Exposed hydrophobic side chains lie among charged ones on the helices of archaeal ribosomal protein uL29, so an antibody binding here must cover greasy surface while accommodating arginines and glutamates that are costly to take out of water. All structures and outcomes below come from computation, not from experiment.

The target sequence: MSLLKANEIRRMTPEERERKLKELRDELMHERGVAAMGGAPVSPGRFRSLRTEIARILTVMAEEED

The starting antibody Fv: VH: QVQLQQSGPRLVRPSQTLSLTCAISGDSISFDQYFWSWIRQSPSRGLEWLGRTLAFVPGFNDYAVSVKSRITVNPDTSRNQFTLQLNSVTPEDTALYYCARNLDFGYSTDFHYWGQGTLVTVSS VL: QSALTQPASVSGSPGQSITISCTGTSSDIGKYKYVSWYQQHPDKAPKVLLYDVSKRPSGVSSRFSGSKSGNTASLTISGLQAEDQADYHCSSALSFRTLVFGGGTKLTVL

Computed backbone of the complex, before any changes:
């Protein structure tokens, strides 16, 4: 699975970007919650992927603001 | 339990740089998805948001227009802390300075964890 | 300097309901749902009472409620108690990247 690209994010509505950002945040919280309860550690590869997608969404949202 | 502990000098001369540090315990700044902010308070201006950093996304900083030309907020992931530098201070920068964590990232304006506050006086 | 406008002071008697207003513009409160309220007792850091206009964090009394209409957000405190005597601050997003506070309101409980 490839990560969301900036151009794909630019085609989203503001509402779709916020929804996606919430989904990625919820996934981070889940991964951190599992690790805190003694489950499997957060995968570095998945963590980096989440970071990258979040950064792209935040960057596009900042570009769209004046 | 998340705690924010501030440190730094309480007296700064005009034209110098005000530097403060906020140390975080109970969480990791590099793995948190939250914004980390500096806010100050004075009798004449009330609460004033200055700027923030998102250490989770390196290089992502935002600053209030009123201080943008003079402010730097930096994460220090190796020491689990973040800093404020405010250059070229004047007596109008005298205030009680707080560090704080936003509840969420993005548009969030809620600050549920606050440092203890540092009263900084700018005076000759 | 763009600050949200709050009354400088309000007062009420124990048991009453009071409302504190926070007025901005169509570019902040009128545009964003990201409005928060803080209670601050003397010599203490502010404590969040409400976020996203009307949501209460765990541990905050249901006596605190919030709403907004147009460019004005409101904090209502019902069943006023002596310990509610404090300063109250509002905040709003100005943009995705920036935010602003109101000037603050001193609440006196008579």
């Amino acid at each position: 699975m490839s990560l969301l690209k900036a151009n794909e994010i630019r085609r989203m509505t503001p509402e779709e970007r916020e929804r996606k950002l919430k989904e990625l945040r919820d996934e981070l919280m889940h991964e951190r919650g599992v690790a805190a309860m003694g489950g499997a550690p957060v995968s570095p590869g998945r963590f980096r992927s989440l970071r990258t997608e979040i950064a792209r969404i935040l960057t596009v949202m900042a570009e769209e603001e004046d | 339990q998340v705690q924010l502990q501030q440190s730094g000098p309480r007296l700064v001369r005009p034209s110098q740089t005000l530097s403060l540090t906020c140390a975080i315990s109970g969480d990791s700044i590099s793995f948190d998805q939250y914004f980390w902010s500096w806010i100050r308070q004075s009798p004449s201006r009330g609460l004033e948001w200055l700027g923030r950093t998102l250490a989770f996304v390196p290089g992502f900083n935002d600053y209030a227009v009123s201080v943008k030309s003079r402010i730097t907020v930096n994460p220090d992931t190796s020491r689990n802390q973040f800093t404020l530098q405010l250059n070229s201070v004047t007596p109008e920068d005298t205030a009680l300075y707080y560090c704080a964590r936003n509840l969420d990232f993005g548009y969030s304006t809620d600050f549920h964890y606050w440092g203890q506050g540092t009263l900084v006086t700018v005076s000759s | 300097q763009s600050a949200l406008t709050q009354p400088a002071s309000v007062s009420g008697s124990p048991g009453q309901s009071i409302t504190i207003s926070c007025t901005g513009t169509s570019s902040d409160i009128g545009k964003y749902k990201y409005v928060s309220w803080y209670q601050q007792h003397p010599d203490k850091a502010p404590k969040v009472l409400l976020y996203d206009v009307s949501k209460r964090p765990s541990g905050v009394s249901s006596r605190f409620s919030g709403s907004k209409s147009g460019n004005t957000a409101s904090l209502t405190i019902s069943g006023l108690q002596a310990e509610d005597q404090a300063d109250y601050h509002c905040s709003s997003a100005l943009s995705f990247r920036t935010l602003v506070f109101g000037g603050g309101t001193k609440l006196t409980v008579l």

Residues are numbered sequentially along each chain, not by an antibody scheme. Each variant is compared with the parent sequence, the best design up to that point.

What does heavy-chain Phe31Met + Asp32Ser + Phe105Ala do? Predicted affinity increases, and this becomes the parent sequence. Met31 takes over the contact with target Phe47, Ser32 gives up a salt bridge to target Arg32, and Ala105 loses target Ile54 and only grazes Arg25. These thinner contacts do not explain the gain.

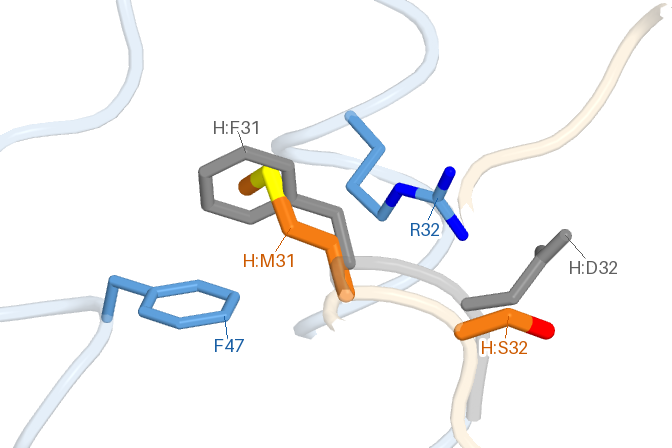
Heavy-chain Phe31Met + Asp32Ser near target Arg32 and Phe47, with old side chains gray, new ones orange and target residues blue. Here and below, any dashes link polar atoms that lie close in one sampled model; the description keeps to bonds found in a majority of the models.

How does heavy-chain Phe56Asn + Tyr107Arg + light-chain Tyr34Glu fare? It brings a large predicted loss and cannot be placed reliably. In the parent sequence, heavy-chain Phe56 nestles among target Leu28, Phe47, Arg51 and Ile54, heavy-chain Tyr107 covers target Met61, and light-chain Tyr34 hydrogen-bonds to target Glu18. The replacements probably sacrifice packing and bring like charges together.

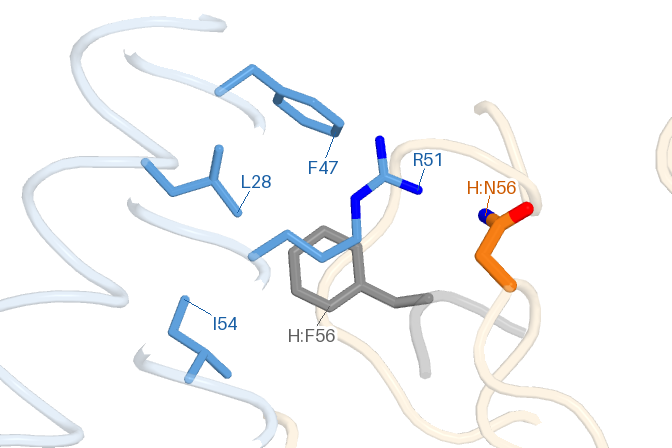
Heavy-chain Phe56Asn, overlaid on the parent pose, with target Leu28, Phe47, Arg51 and Ile54.

What about heavy-chain Asp27Glu + Ser32Gly + light-chain Arg97Tyr? Predicted affinity decreases sharply, leaving the binding geometry uncertain. Lengthening heavy-chain Asp27 may disturb its salt bridge to target Arg32, and a rigid ring may fit poorly where light-chain Arg97 meets target Ala62.

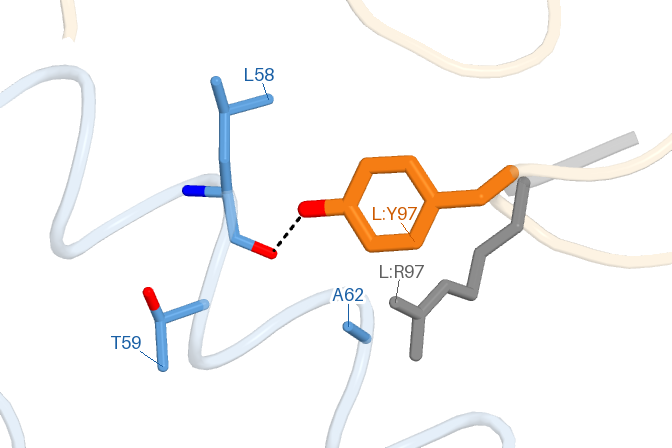
Light-chain Arg97Tyr beside target Leu58, Thr59 and Ala62.

And heavy-chain Tyr34Val + Asp104Asn + light-chain Arg97Tyr? The predicted loss is large, with no dependable structure. The mutations remove a heavy-chain ring that brushes target Met29 and the charge that pairs with target Arg25. Light-chain Arg97Tyr is shared with the previous variant, but neither isolates it.

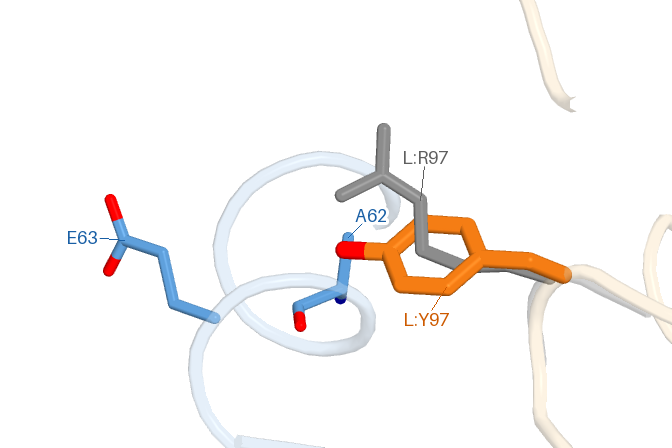
Light-chain Arg97Tyr, overlaid on the parent pose, with target Ala62 and Glu63.

What follows from heavy-chain Gln33Asp + Phe56Leu + light-chain Arg97Ala? Predicted affinity decreases steeply, and the complex is unresolved. Heavy-chain Gln33 lies against target Arg25 and Leu28 in the parent sequence. All three replacements are smaller, so reduced surface coverage is a plausible cause.

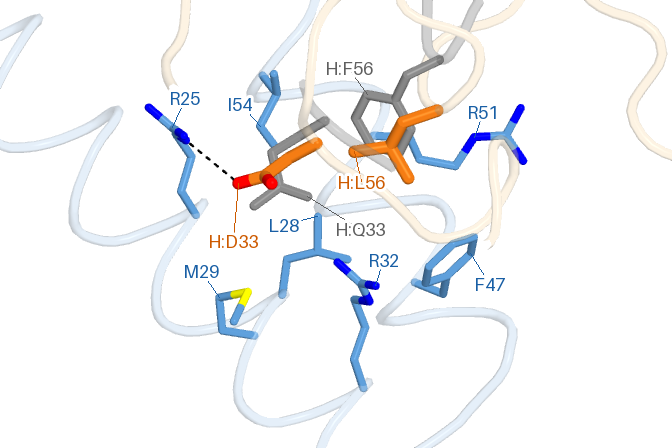
Heavy-chain Gln33Asp + Phe56Leu among target Arg25, Leu28, Phe47 and Ile54.

Where does heavy-chain Phe56Met + Phe60Ile + light-chain Phe96Glu lead? It leads to a large predicted loss, without a trustworthy placement. Heavy-chain Phe60 normally covers target Leu58, while light-chain Phe96 spans target Leu58, Met61, Ala62 and Glu65. Three rings disappear together, and glutamate probably suits that greasy, acid-edged patch poorly.

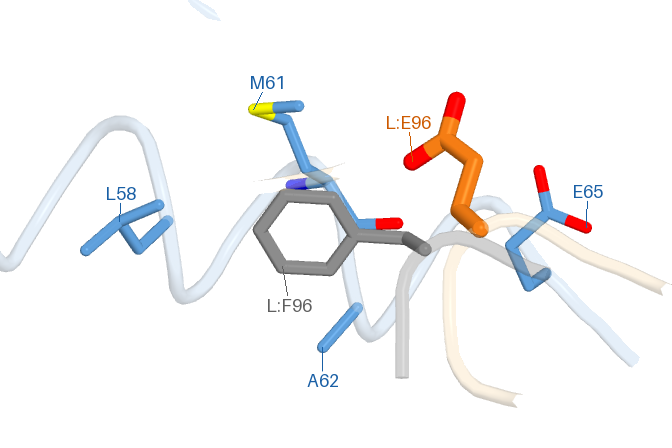
Light-chain Phe96Glu facing target Leu58, Met61, Ala62 and Glu65.

What happens with heavy-chain Gln33Phe + Asp104Gly + light-chain Lys31Arg? The result is a large predicted gain, and all three mutations join the parent sequence. Where glutamine met target Arg25 and Leu28, heavy-chain Phe33 reaches target Leu21, Arg25, Ile54 and Leu58, bridging two helices. Heavy-chain Gly104 trades the salt bridge to target Arg25 for a backbone hydrogen bond. Light-chain Arg31 forms a salt bridge with target Glu65, where lysine had no lasting partner. Both hydrophobic burial and the new charge pair could contribute.

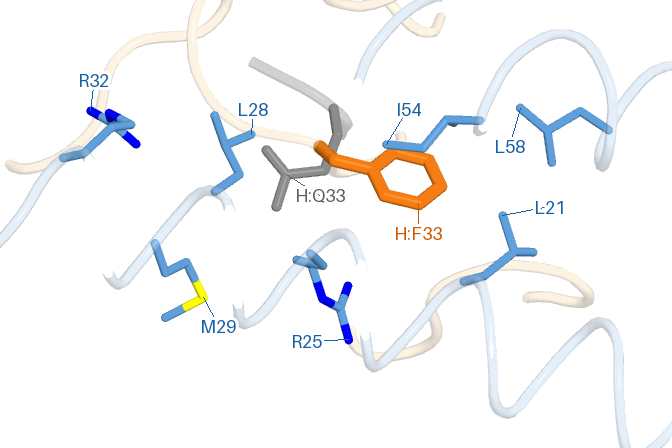
Heavy-chain Gln33Phe among target Leu21, Arg25, Leu28, Ile54 and Leu58.

How about heavy-chain Ser28Gly + light-chain Phe96Lys? Predicted affinity decreases greatly, and no reliable arrangement emerges. The serine only skims target Arg32, so suspicion falls on losing the ring over target Leu58 and Met61. Variants with either charge at light-chain position 96 fare badly, suggesting a need for nonpolar surface.

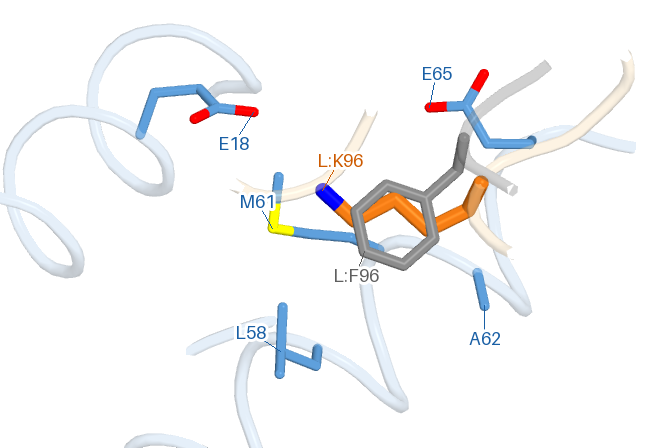
Light-chain Phe96Lys near target Leu58, Met61, Ala62 and Glu65.

What comes of heavy-chain Tyr34Ala + Phe56Glu + light-chain Ser95His? A large predicted loss follows. Heavy-chain Ala34 drops the tyrosine's contact with target Arg25, and Glu56 only grazes target Phe47 and Arg51, abandoning Leu28 and Ile54. Heavy-chain Phe33 shifts toward target Leu28 and Phe47, perhaps filling the vacancy. Light-chain His95, like the serine, hardly reaches target Glu65.

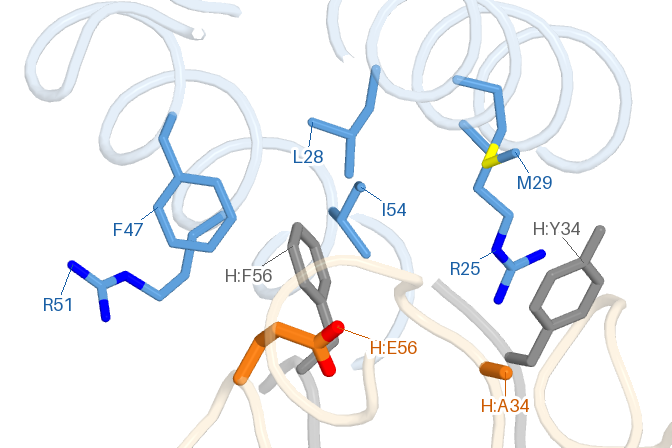
Heavy-chain Tyr34Ala + Phe56Glu with target Arg25, Leu28, Phe47, Arg51 and Ile54.

What is the effect of heavy-chain Ser32Asp + Phe56Leu? Predicted affinity decreases. Asp32 turns a hydrogen bond with target Arg32 into a salt bridge, but heavy-chain Asp27 loses its own, so the arginine merely changes partners. Leu56 keeps target Leu28 and Phe47 and makes a backbone hydrogen bond to target Arg51, yet loses the ring's packing against that arginine and Ile54. Leucine may be too small here.

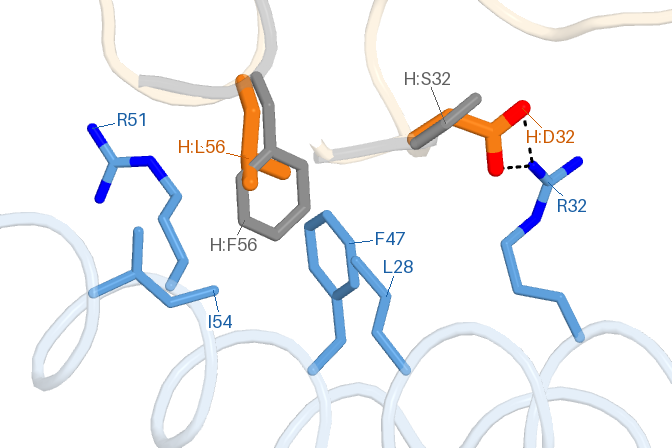
Heavy-chain Ser32Asp + Phe56Leu beside target Leu28, Arg32, Phe47, Arg51 and Ile54.

How does heavy-chain Tyr34Ile + Ala105Met + Tyr107Asn compare? It shows a large predicted loss. Met105 adds target Arg25 to alanine's contacts with Leu21 and Lys22, but Ile34 nearly lets go of that arginine. Asn107 loses both the packing against target Met61 and the hydrogen bond to Glu65. The missing tyrosines probably outweigh the added contact.

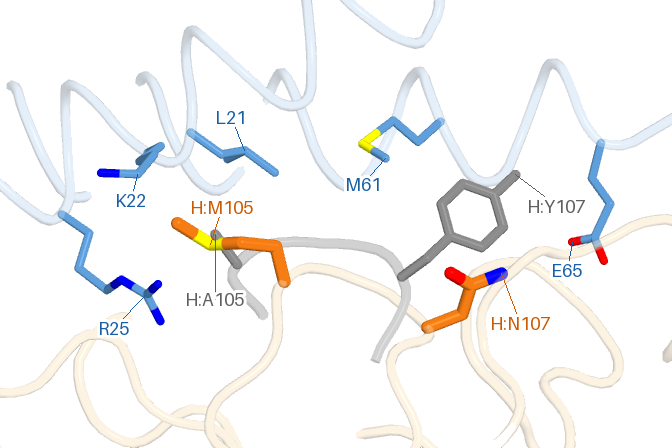
Heavy-chain Ala105Met + Tyr107Asn with target Leu21, Lys22, Arg25, Met61 and Glu65.

What does heavy-chain Met31Trp + Phe35Tyr + Gly106Ile change? Predicted affinity decreases. Trp31 retains target Phe47 but swaps packing against Arg32 for a backbone hydrogen bond. Tyr35 loosens the contact with target Leu58, and Ile106 brushes target Arg25 instead of Leu21. The light chain also loses contacts, including its Arg31 salt bridge, so the added bulk may shift the whole antibody.

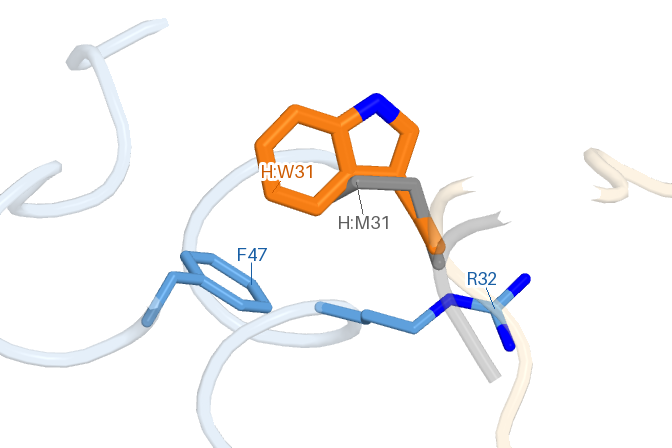
Heavy-chain Met31Trp next to target Arg32 and Phe47.

And heavy-chain Ser30Leu + Phe33Trp + Leu103Asp? This variant gives a predicted loss. Leu30 settles against target Phe47, which serine scarcely reached, and Asp103 preserves a backbone hydrogen bond to target Arg25. Trp33 keeps target Leu21, Arg25 and Ile54 but misses Leu58, hinting that the larger ring fits less well.

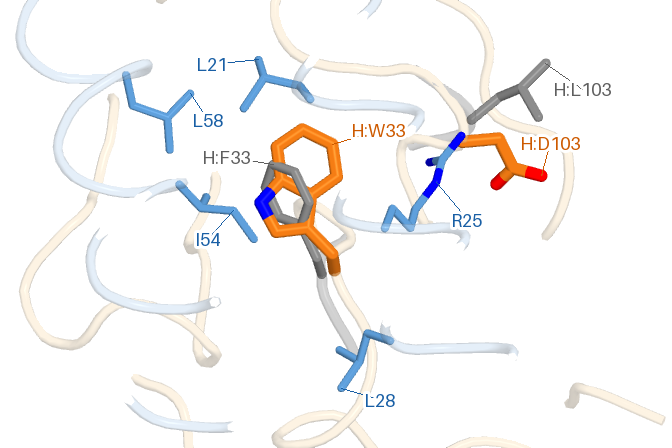
Heavy-chain Phe33Trp + Leu103Asp among target Leu21, Arg25, Ile54 and Leu58.

What results from heavy-chain Phe35Ile + Tyr107Lys + light-chain Ser95Tyr? Predicted affinity decreases sharply. Heavy-chain Ile35 leaves target Leu58, and Lys107 gives up target Met61 while forming a salt bridge to Glu65. Light-chain Arg31 loses its bridge to that glutamate, which light-chain Tyr95 only skims. Packing seems to be surrendered for no net electrostatic benefit.

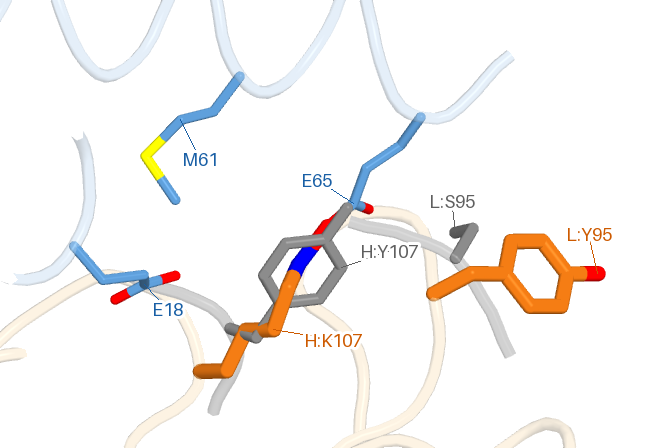
Heavy-chain Tyr107Lys + light-chain Ser95Tyr near target Glu18, Met61 and Glu65.

How does heavy-chain Asn102Thr + Leu103Asn turn out? It yields a predicted gain and becomes the parent sequence. Position 102 still has no stable target contact, and position 103 keeps its backbone hydrogen bond to target Arg25. Elsewhere, heavy-chain Met31 picks up target Val42, and heavy-chain Phe56 gains a backbone hydrogen bond to target Arg51. The effect may therefore be indirect, through loop shape.

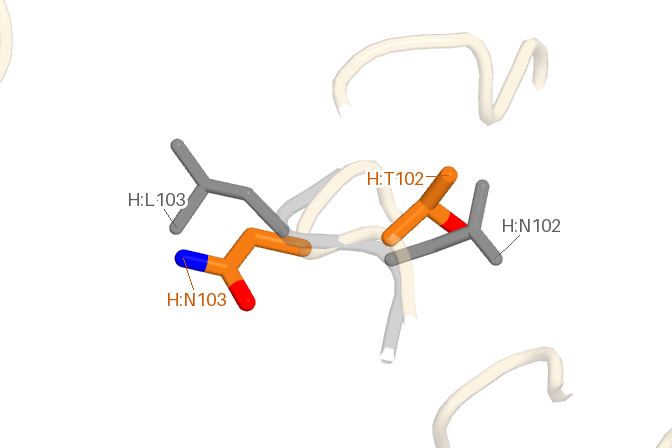
Heavy-chain Asn102Thr + Leu103Asn, with no target residue close enough to draw.

That variant is the best overall, a large predicted gain over the start. It carries heavy-chain Phe31Met + Asp32Ser + Gln33Phe + Asn102Thr + Leu103Asn + Asp104Gly + Phe105Ala + light-chain Lys31Arg.

Its sequence: VH: QVQLQQSGPRLVRPSQTLSLTCAISGDSISMSFYFWSWIRQSPSRGLEWLGRTLAFVPGFNDYAVSVKSRITVNPDTSRNQFTLQLNSVTPEDTALYYCARTNGAGYSTDFHYWGQGTLVTVSS VL: QSALTQPASVSGSPGQSITISCTGTSSDIGRYKYVSWYQQHPDKAPKVLLYDVSKRPSGVSSRFSGSKSGNTASLTISGLQAEDQADYHCSSALSFRTLVFGGGTKLTVL

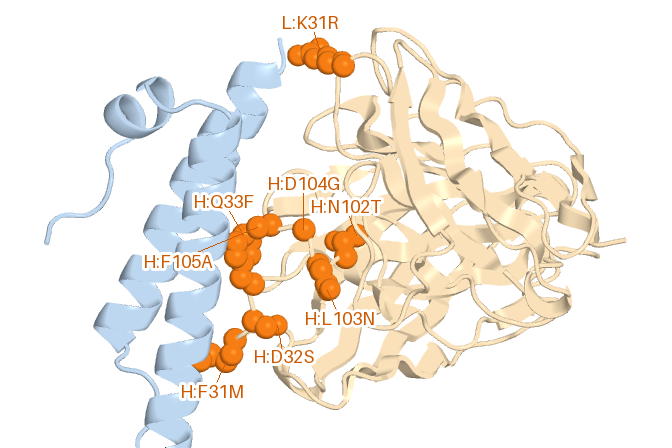
The final complex, with the target pale blue, the antibody pale orange and side chains that differ from the start as orange spheres.

Against this target, the predictions favor aromatic rings over the hydrophobic surface: heavy-chain Phe56 at target Leu28, Phe47 and Ile54, heavy-chain Phe33 between target Leu21 and Leu58, and light-chain Phe96 across target Leu58, Met61 and Ala62. Heavy-chain Phe35 and Phe60 help cover target Leu58, while flexible heavy-chain Met31 reaches target Val42 and Phe47.

For the charged residues, they favor heavy-chain Asp27 opposite target Arg32, tyrosines at heavy-chain 107 and light-chain 32 for target Glu65, and light-chain Tyr34 for target Glu18. Target Arg25 is held by heavy-chain Phe33 and Tyr34 and by backbone hydrogen bonds from the third heavy-chain loop, which has small residues at 104 and 105. Because the mutations come in groups, each preference remains an inference, but the predictions argue against replacing the central rings with smaller or charged side chains, adding bulk for its own sake, or introducing a salt bridge that merely displaces another.